# Side-chain replacements in an antibody against a four-helix bundle copper-binding protein

The antibody Fv studied here covers a patch of helices and loops on a four-helix bundle copper-binding protein. Along the helical part, hydrophobic side chains lie among lysines and arginines, while the loops present acidic and other polar groups.

Target sequence: MRNEKLIHALGNCINHCNYCADACLDEENVKMMVKCIRTDRVCAEVCAALNQVLSTNYKDVQGLIDYCIKVCNACADECGKHDHKHCKDCAKACRECAEACKQYAA

Starting design: VH: QVQLVQSGAEVKKPGASVKVSCKASGYTFTDHALEWVRQAPRQGLEWMGEILPYVGLVRLNQKFKDRVTMTRDTSTSTVYMELSSLRSEDTAVYYCARDLFLDGEEYWGQGTLVTVSS VL: DIVMTQTPLSLSVTPGQPASISCRSSQSLVKEKGRQLLYWYLHKPGQPPQLLIYEASNRASGVPDRFSGSGSGTDFTLKISRVEAEDVGVYYCMQMRSLPYTFGGGTKVEIK

In silico complex, binder last:
């Protein structure tokens, strides 16, 4: 599959972001988690869009890749502020995804 | 600058309802929780509940659970607290506040006097 | 509900002298990583409450260093090293350990 490594990193990031946003809603300290929930939801949507486009033969993707890097790093920064396992795992997945995006051949 | 501007004073009869508004400005409305706290004359402070506008989650003091409704309107950056079946002991100043109990940076509305009298 | 008991109910203090207010909770206010979910407020007539101390011992932004908080578990203290005229009002402790969040009954501080 073309771009297999990046597609898998995007998929993992999507799953961790969606899970983290949902798990935040169940935390006792949920009022402190709002920014984490928002960045998770945004990151999941952007990663999904890029993942779907990269599964096609469409070539003009660098703008979406650059934005995906920005969003993944912002999500990792926000999730990394919190001591929950789901936040730490999400931050790691987002960093790995951003790195995979950087390695895409321009 | 963060501002919380509340609706004006109200006079109500026992058994009526009151709906107090709190309009937020100067920040991203859905990024923060909002709290309602009241103080009756010659009495202490009482937490009534909170709303997280992003998801509409409401957590209430069980004392009020059957009489209080908290809602928000994200298009106007406004939260509402409605207290029903009013009694004379509900006479109080009602405050909205942002981020109570977090990292030392709180913002309070000016307060709304609700008077319940026959 | 966690009951918050403050003592004394009132203080009359000579300007420049220290003041001390005690707050006792019916349950431990300790949370993860040893955080003490205890807060101190000053409520002056005609103004909204003002946060003084968060998490037992941290001064809120803009609060003078004459205010300090201490204590742990169920016993907490607010100290004012030198009371000034602007410190007059009712002081409340409050807990965020569990819902509903609850305030103490208040301590009125006056100048002699």

All structures and effects on binding described here are inferred by computation, not observed in experiments. The prefixes H: and L: mark the antibody's heavy and light chains, and residues without a prefix belong to the target. Numbering runs sequentially along each chain. Each mutant is made from, and compared with, the best design so far.

## 1. H:F101V

The replacement H:F101V, in CDR-H3, is expected to enhance affinity greatly. The phenylalanine only grazes Lys31, whereas valine packs against Met32. Nearby, H:Asp99 gains contact with Lys31 and L:Tyr101 hydrogen-bonds to it. The smaller side chain may let the surrounding loops settle better against the helix. Valine is carried forward.

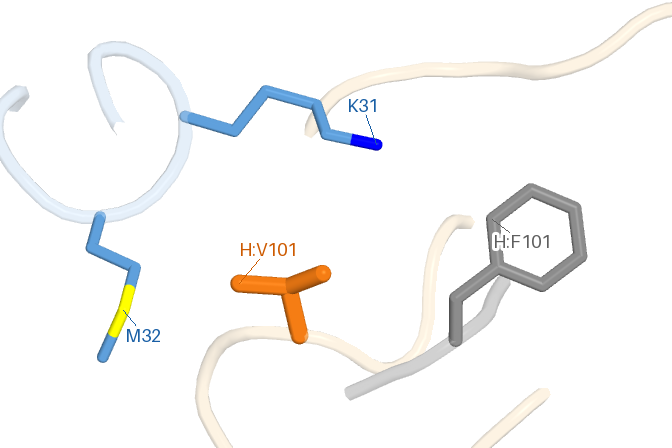
H:F101V beside Lys31 and Met32, with the old side chain in gray (laid onto the new pose), the new one in orange and target residues in blue. In every panel, a dashed line is a polar contact in that particular model; some don't hold up in repeat predictions, and the text doesn't count them.

## 2. H:L102Q

At the next CDR-H3 position, H:L102Q is expected to reduce affinity. Glutamine touches Met32 as leucine does, but the neighboring H:Val101 loses its contact with that residue. A polar amide is probably a poorer partner for methionine than a hydrocarbon side chain. Leucine stays.

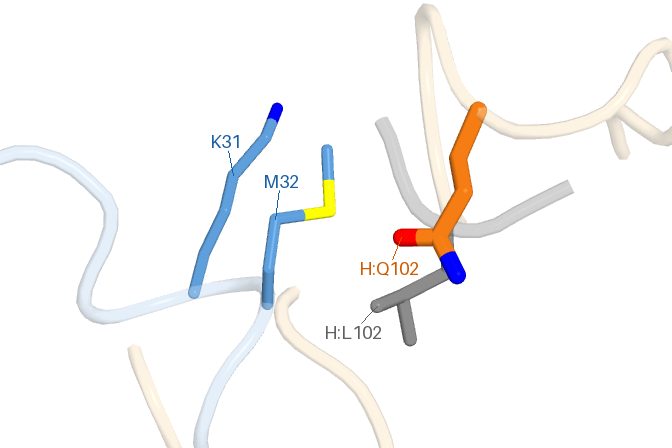
H:L102Q with target residues Lys31 and Met32.

## 3. L:K31Y

Enhanced affinity is expected from L:K31Y in CDR-L1. The lysine's salt bridge to Glu28 gives way to a tyrosine that lies against Asn29 and Met32 and hydrogen-bonds to His84. A broad ring with a polar tip appears to suit this meeting of helix and loops, even though H:Asp99 also loses a salt bridge to Lys31. This mutant becomes the best design so far.

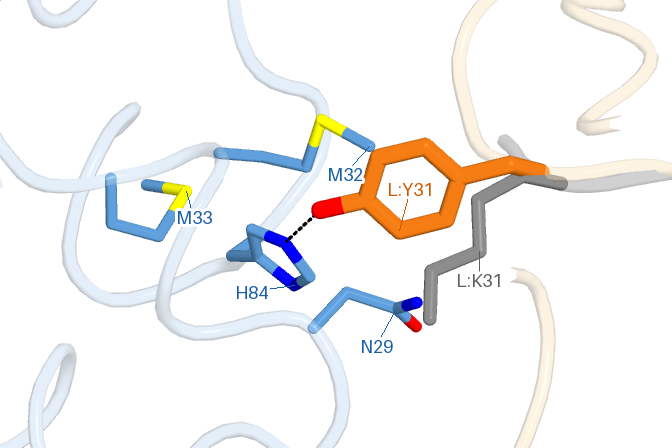
L:K31Y among Asn29, Met32, Met33 and His84, with the old binder superimposed on the new pose.

## 4. H:Y54L and L:M96Q

Together, H:Y54L in CDR-H2 and L:M96Q in CDR-L3 are expected to enhance affinity. Leucine preserves the tyrosine's packing against Ile37 and Arg38 but gives up its contacts with Arg41, including a hydrogen bond. Glutamine keeps the backbone hydrogen bond to Asn29 and bonds to Lys31, which methionine only rests against. Meanwhile H:Glu50 loses its salt bridge to Lys31.

The gain could reflect a better fit on the helix, a new polar partner for the lysine, or both. The two replacements are carried forward.

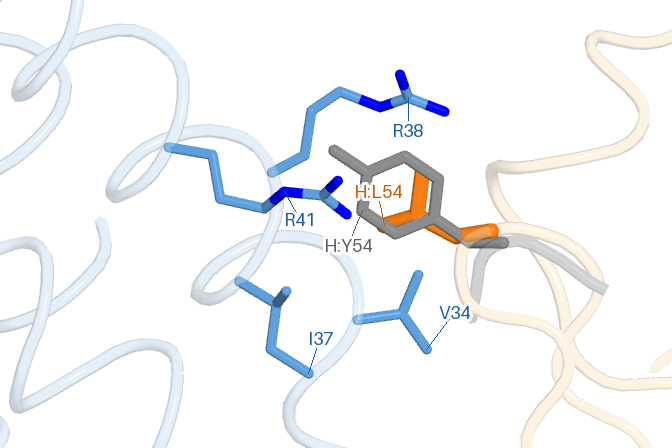
H:Y54L facing Val34, Ile37, Arg38 and Arg41.

## 5. L:Y101E

With L:Y101E in CDR-L3, affinity is expected to stay about the same. Tyrosine packs against Lys31, and glutamate forms a salt bridge with it instead. The attraction may merely repay the lost packing and the cost of removing water from a carboxylate. Tyrosine is retained.

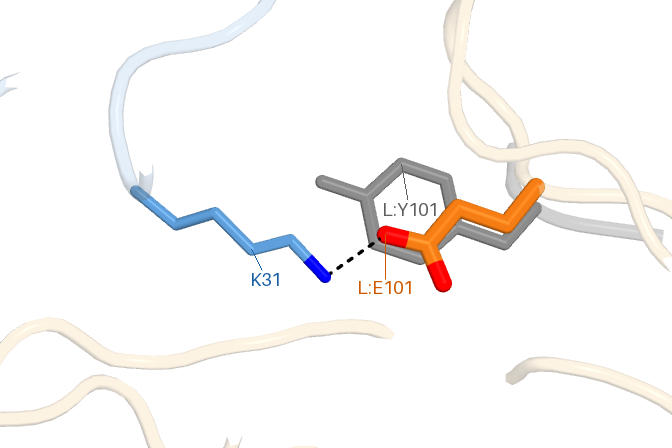
L:Y101E next to the target's Lys31.

## 6. L:E32Y and L:Q96W

Combining L:E32Y in CDR-L1 with L:Q96W in CDR-L3 is expected to reduce affinity. The glutamate hydrogen-bonds to His82 and the backbone of Asp83, while tyrosine touches Asp83 and bonds to His84. Tryptophan keeps the backbone bond to Asn29 but substitutes packing for glutamine's hydrogen bond to Lys31. Either loss of polar contacts could be responsible, and neither replacement is kept.

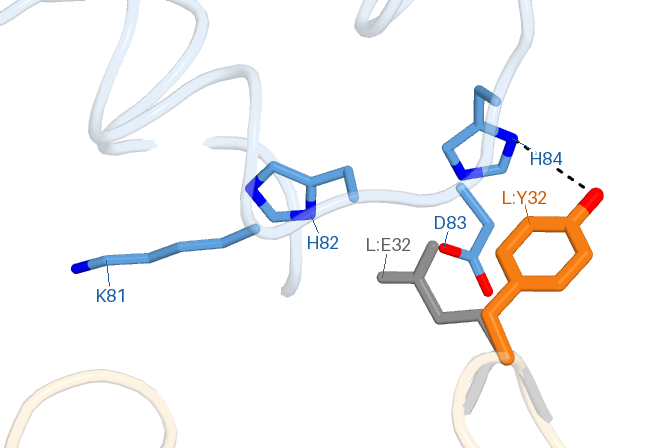
L:E32Y alongside Lys81, His82, Asp83 and His84.

## 7. H:T28I and L:L37N

A large reduction in affinity is expected when H:T28I in CDR-H1 accompanies L:L37N in CDR-L1. Threonine scarcely reaches Arg38, and isoleucine makes no lasting contact. Leucine packs against Met32, whereas asparagine only brushes Asn29. Hydrogen bonds from L:Tyr31 to His84 and from L:Arg97 to Asn29 also disappear. These losses suggest a disturbed light-chain interface, although the pair does not isolate the cause. Both replacements are dropped.

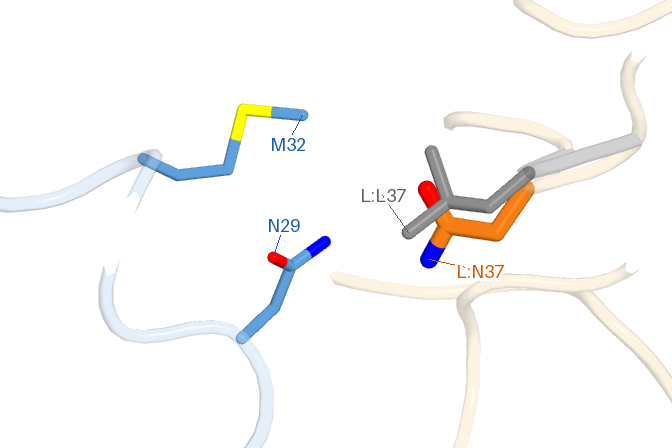
L:L37N near Asn29 and Met32.

## 8. H:L54W

In CDR-H2, H:L54W is expected to reduce affinity sharply. Tryptophan covers Ile37 and Arg38, as leucine does, and extends to Arg41, while H:Glu50 regains its salt bridge to Lys31. These contacts do not explain the loss, though the bulky ring may be hard to accommodate. Leucine remains.

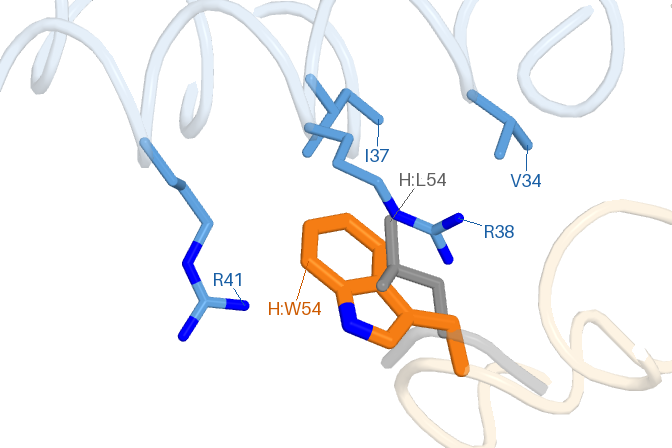
H:L54W opposite Val34, Ile37, Arg38 and Arg41.

## 9. H:T28Q

The CDR-H1 replacement H:T28Q is expected to leave affinity essentially unchanged. Threonine and glutamine both make only glancing contact with Arg38, so this position at the rim probably contributes little. The best design so far keeps threonine.

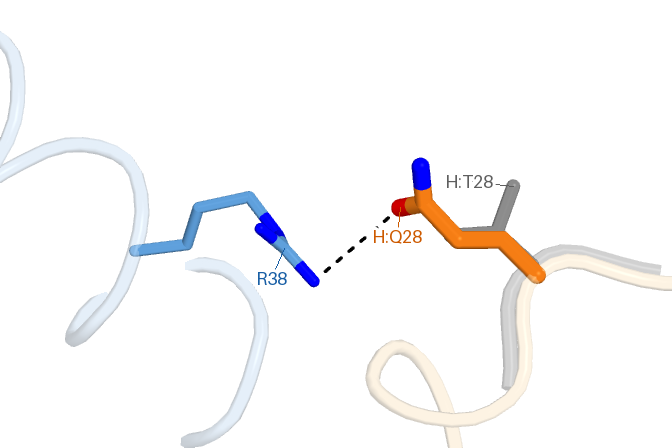
H:T28Q and the target's Arg38.

## 10. H:V101F

Restoring phenylalanine to CDR-H3 with H:V101F is expected to reduce affinity. Both side chains now lie against Lys31 and Met32, so the contacts alone give no reason. The result agrees with mutant 1, however, and suggests that a compact residue fits better here. Valine is kept.

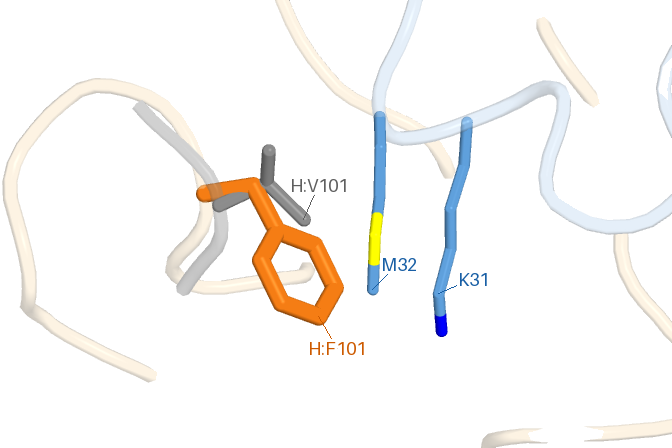
H:V101F beside Lys31 and Met32.

## 11. L:L37Y

Reduced affinity is expected for L:L37Y in CDR-L1. Tyrosine maintains leucine's contact with Met32 and adds Asn29, but L:Tyr31 loses Met32 and touches Glu28 instead. In the heavy chain, H:Arg59 loses its hydrogen bond to the Glu27 backbone. The larger ring may gain its contacts by displacing well-placed neighbors, and it is not adopted.

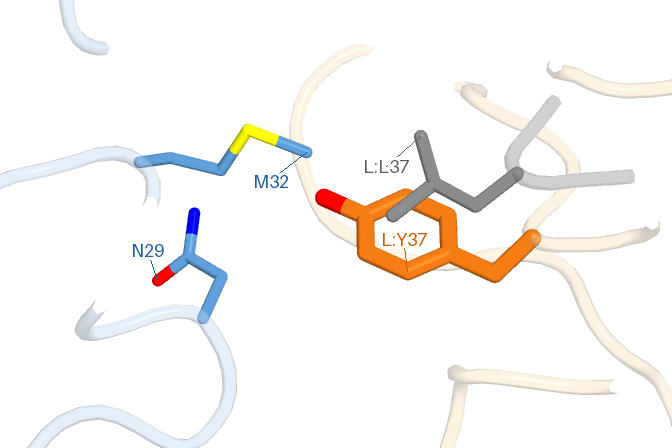
L:L37Y with Asn29 and Met32.

## 12. H:A33E and H:L102Q

The pair H:A33E in CDR-H1 and H:L102Q in CDR-H3 is expected to reduce affinity. Like alanine, glutamate rests against Lys31, forming no salt bridge to reward its charge. Glutamine exchanges leucine's packing against Lys35 for marginal contacts, and H:Leu52 and H:Leu54 lose some of their own packing. H:L102Q is unfavorable alone in mutant 2, so the effect of H:A33E remains uncertain. Neither is retained.

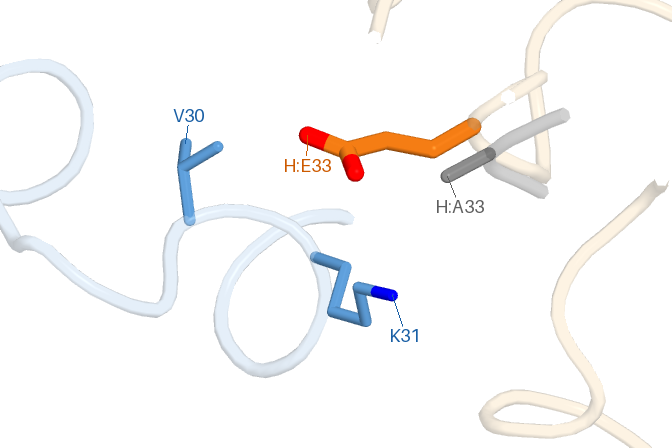
H:A33E close to Val30 and Lys31.

## 13. H:L54E

Placing an acid in CDR-H2 with H:L54E is expected to reduce affinity. Glutamate forms a salt bridge with Arg38, but leucine's packing against Ile37 and Arg38 is lost, as is the contact between H:Val55 and Leu25. The ion pair is apparently worth less than the nonpolar contact it displaces. Leucine stays.

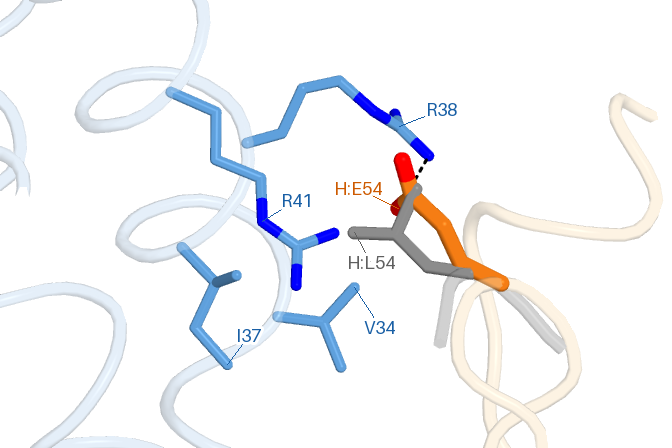
H:L54E facing Val34, Ile37, Arg38 and Arg41.

## 14. H:L54G

H:L54G, which removes the same side chain entirely, is expected to reduce affinity. Glycine has no stable contact with the target, so the packing against Ile37 and Arg38 goes unreplaced. Added loop flexibility may carry a further cost. The mutant is set aside.

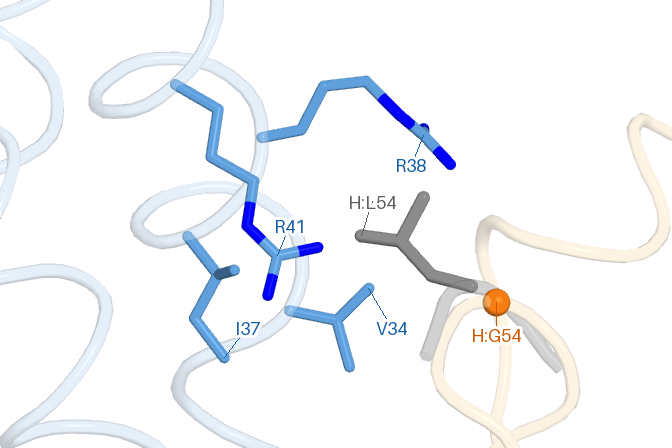
H:L54G across from Val34, Ile37, Arg38 and Arg41.

## 15. L:E32Y

On its own, L:E32Y in CDR-L1 is expected to reduce affinity. Tyrosine keeps a hydrogen bond to His82 and removes a negative charge near Asp83. However, the bond to the Asp83 backbone is lost, as in mutant 6, and L:Tyr31 no longer bonds to His84. New polar contacts from L:Arg97 and L:Ser98 to Glu28 seem not to compensate. Glutamate, whose hydrogen bonding may outweigh its repulsion, is retained.

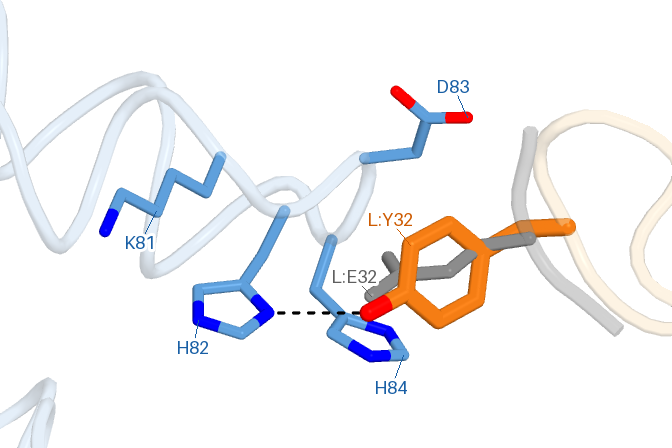
L:E32Y beside Lys81, His82, Asp83 and His84.

## 16. H:L54D

The CDR-H2 replacement H:L54D is expected to reduce affinity. Aspartate, like glutamate, pairs with Arg38 while giving up leucine's packing, and H:Val55 again loses Leu25. That two acids of different length behave alike suggests a need for nonpolar surface here. Leucine is kept.

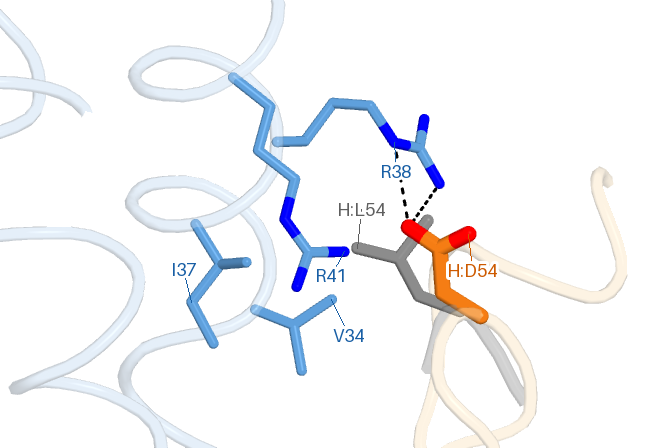
H:L54D with Val34, Ile37, Arg38 and Arg41.

## What the target wants from a binder

The best design overall is mutant 4, which carries H:Y54L, H:F101V, L:K31Y and L:M96Q. Together these replacements are expected to enhance affinity greatly over the starting design, and the interface is predicted with confidence.

Final design: VH: QVQLVQSGAEVKKPGASVKVSCKASGYTFTDHALEWVRQAPRQGLEWMGEILPLVGLVRLNQKFKDRVTMTRDTSTSTVYMELSSLRSEDTAVYYCARDLVLDGEEYWGQGTLVTVSS VL: DIVMTQTPLSLSVTPGQPASISCRSSQSLVYEKGRQLLYWYLHKPGQPPQLLIYEASNRASGVPDRFSGSGSGTDFTLKISRVEAEDVGVYYCMQQRSLPYTFGGGTKVEIK

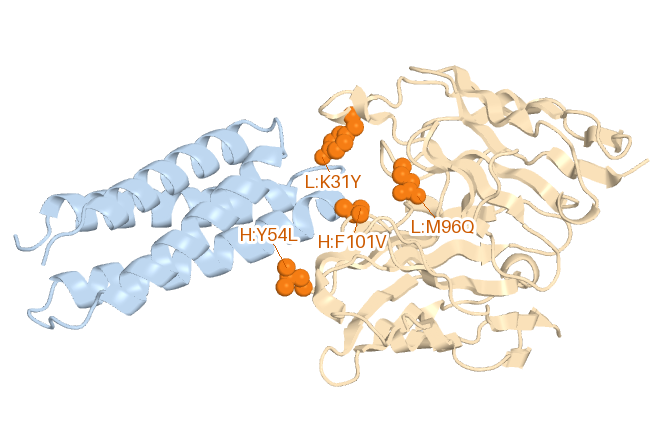
The final complex, with the target in pale blue, the binder in pale orange and side chains that differ from the start as orange spheres.

Along the helical surface, the predictions favor aliphatic side chains of moderate size: H:Val101 and L:Leu37 against Met32, H:Leu102 against Lys35, and H:Leu54 against Ile37 and Arg38. H:Leu52, H:Val55 and H:Leu57 extend this cover over Leu25, Val30 and Val34.

The modelled interface also gives the target's charges polar partners. Lys31 has a salt bridge from H:Glu35 and a hydrogen bond from L:Gln96, while Arg38 pairs with H:Asp31. At the loop from His82 to His84, the predictions favor an aromatic hydrogen-bonding residue, L:Tyr31, and an acid, L:Glu32, beside the salt bridge from L:Lys33 to Asp83.

The predictions disfavor large rings in place of H:Leu54, H:Val101 or L:Leu37, an acid or glycine in place of H:Leu54, and glutamine in place of H:Leu102. Although this surface is rich in positive charge, none of the mutants that trades a side chain's packing for a salt bridge is expected to enhance affinity.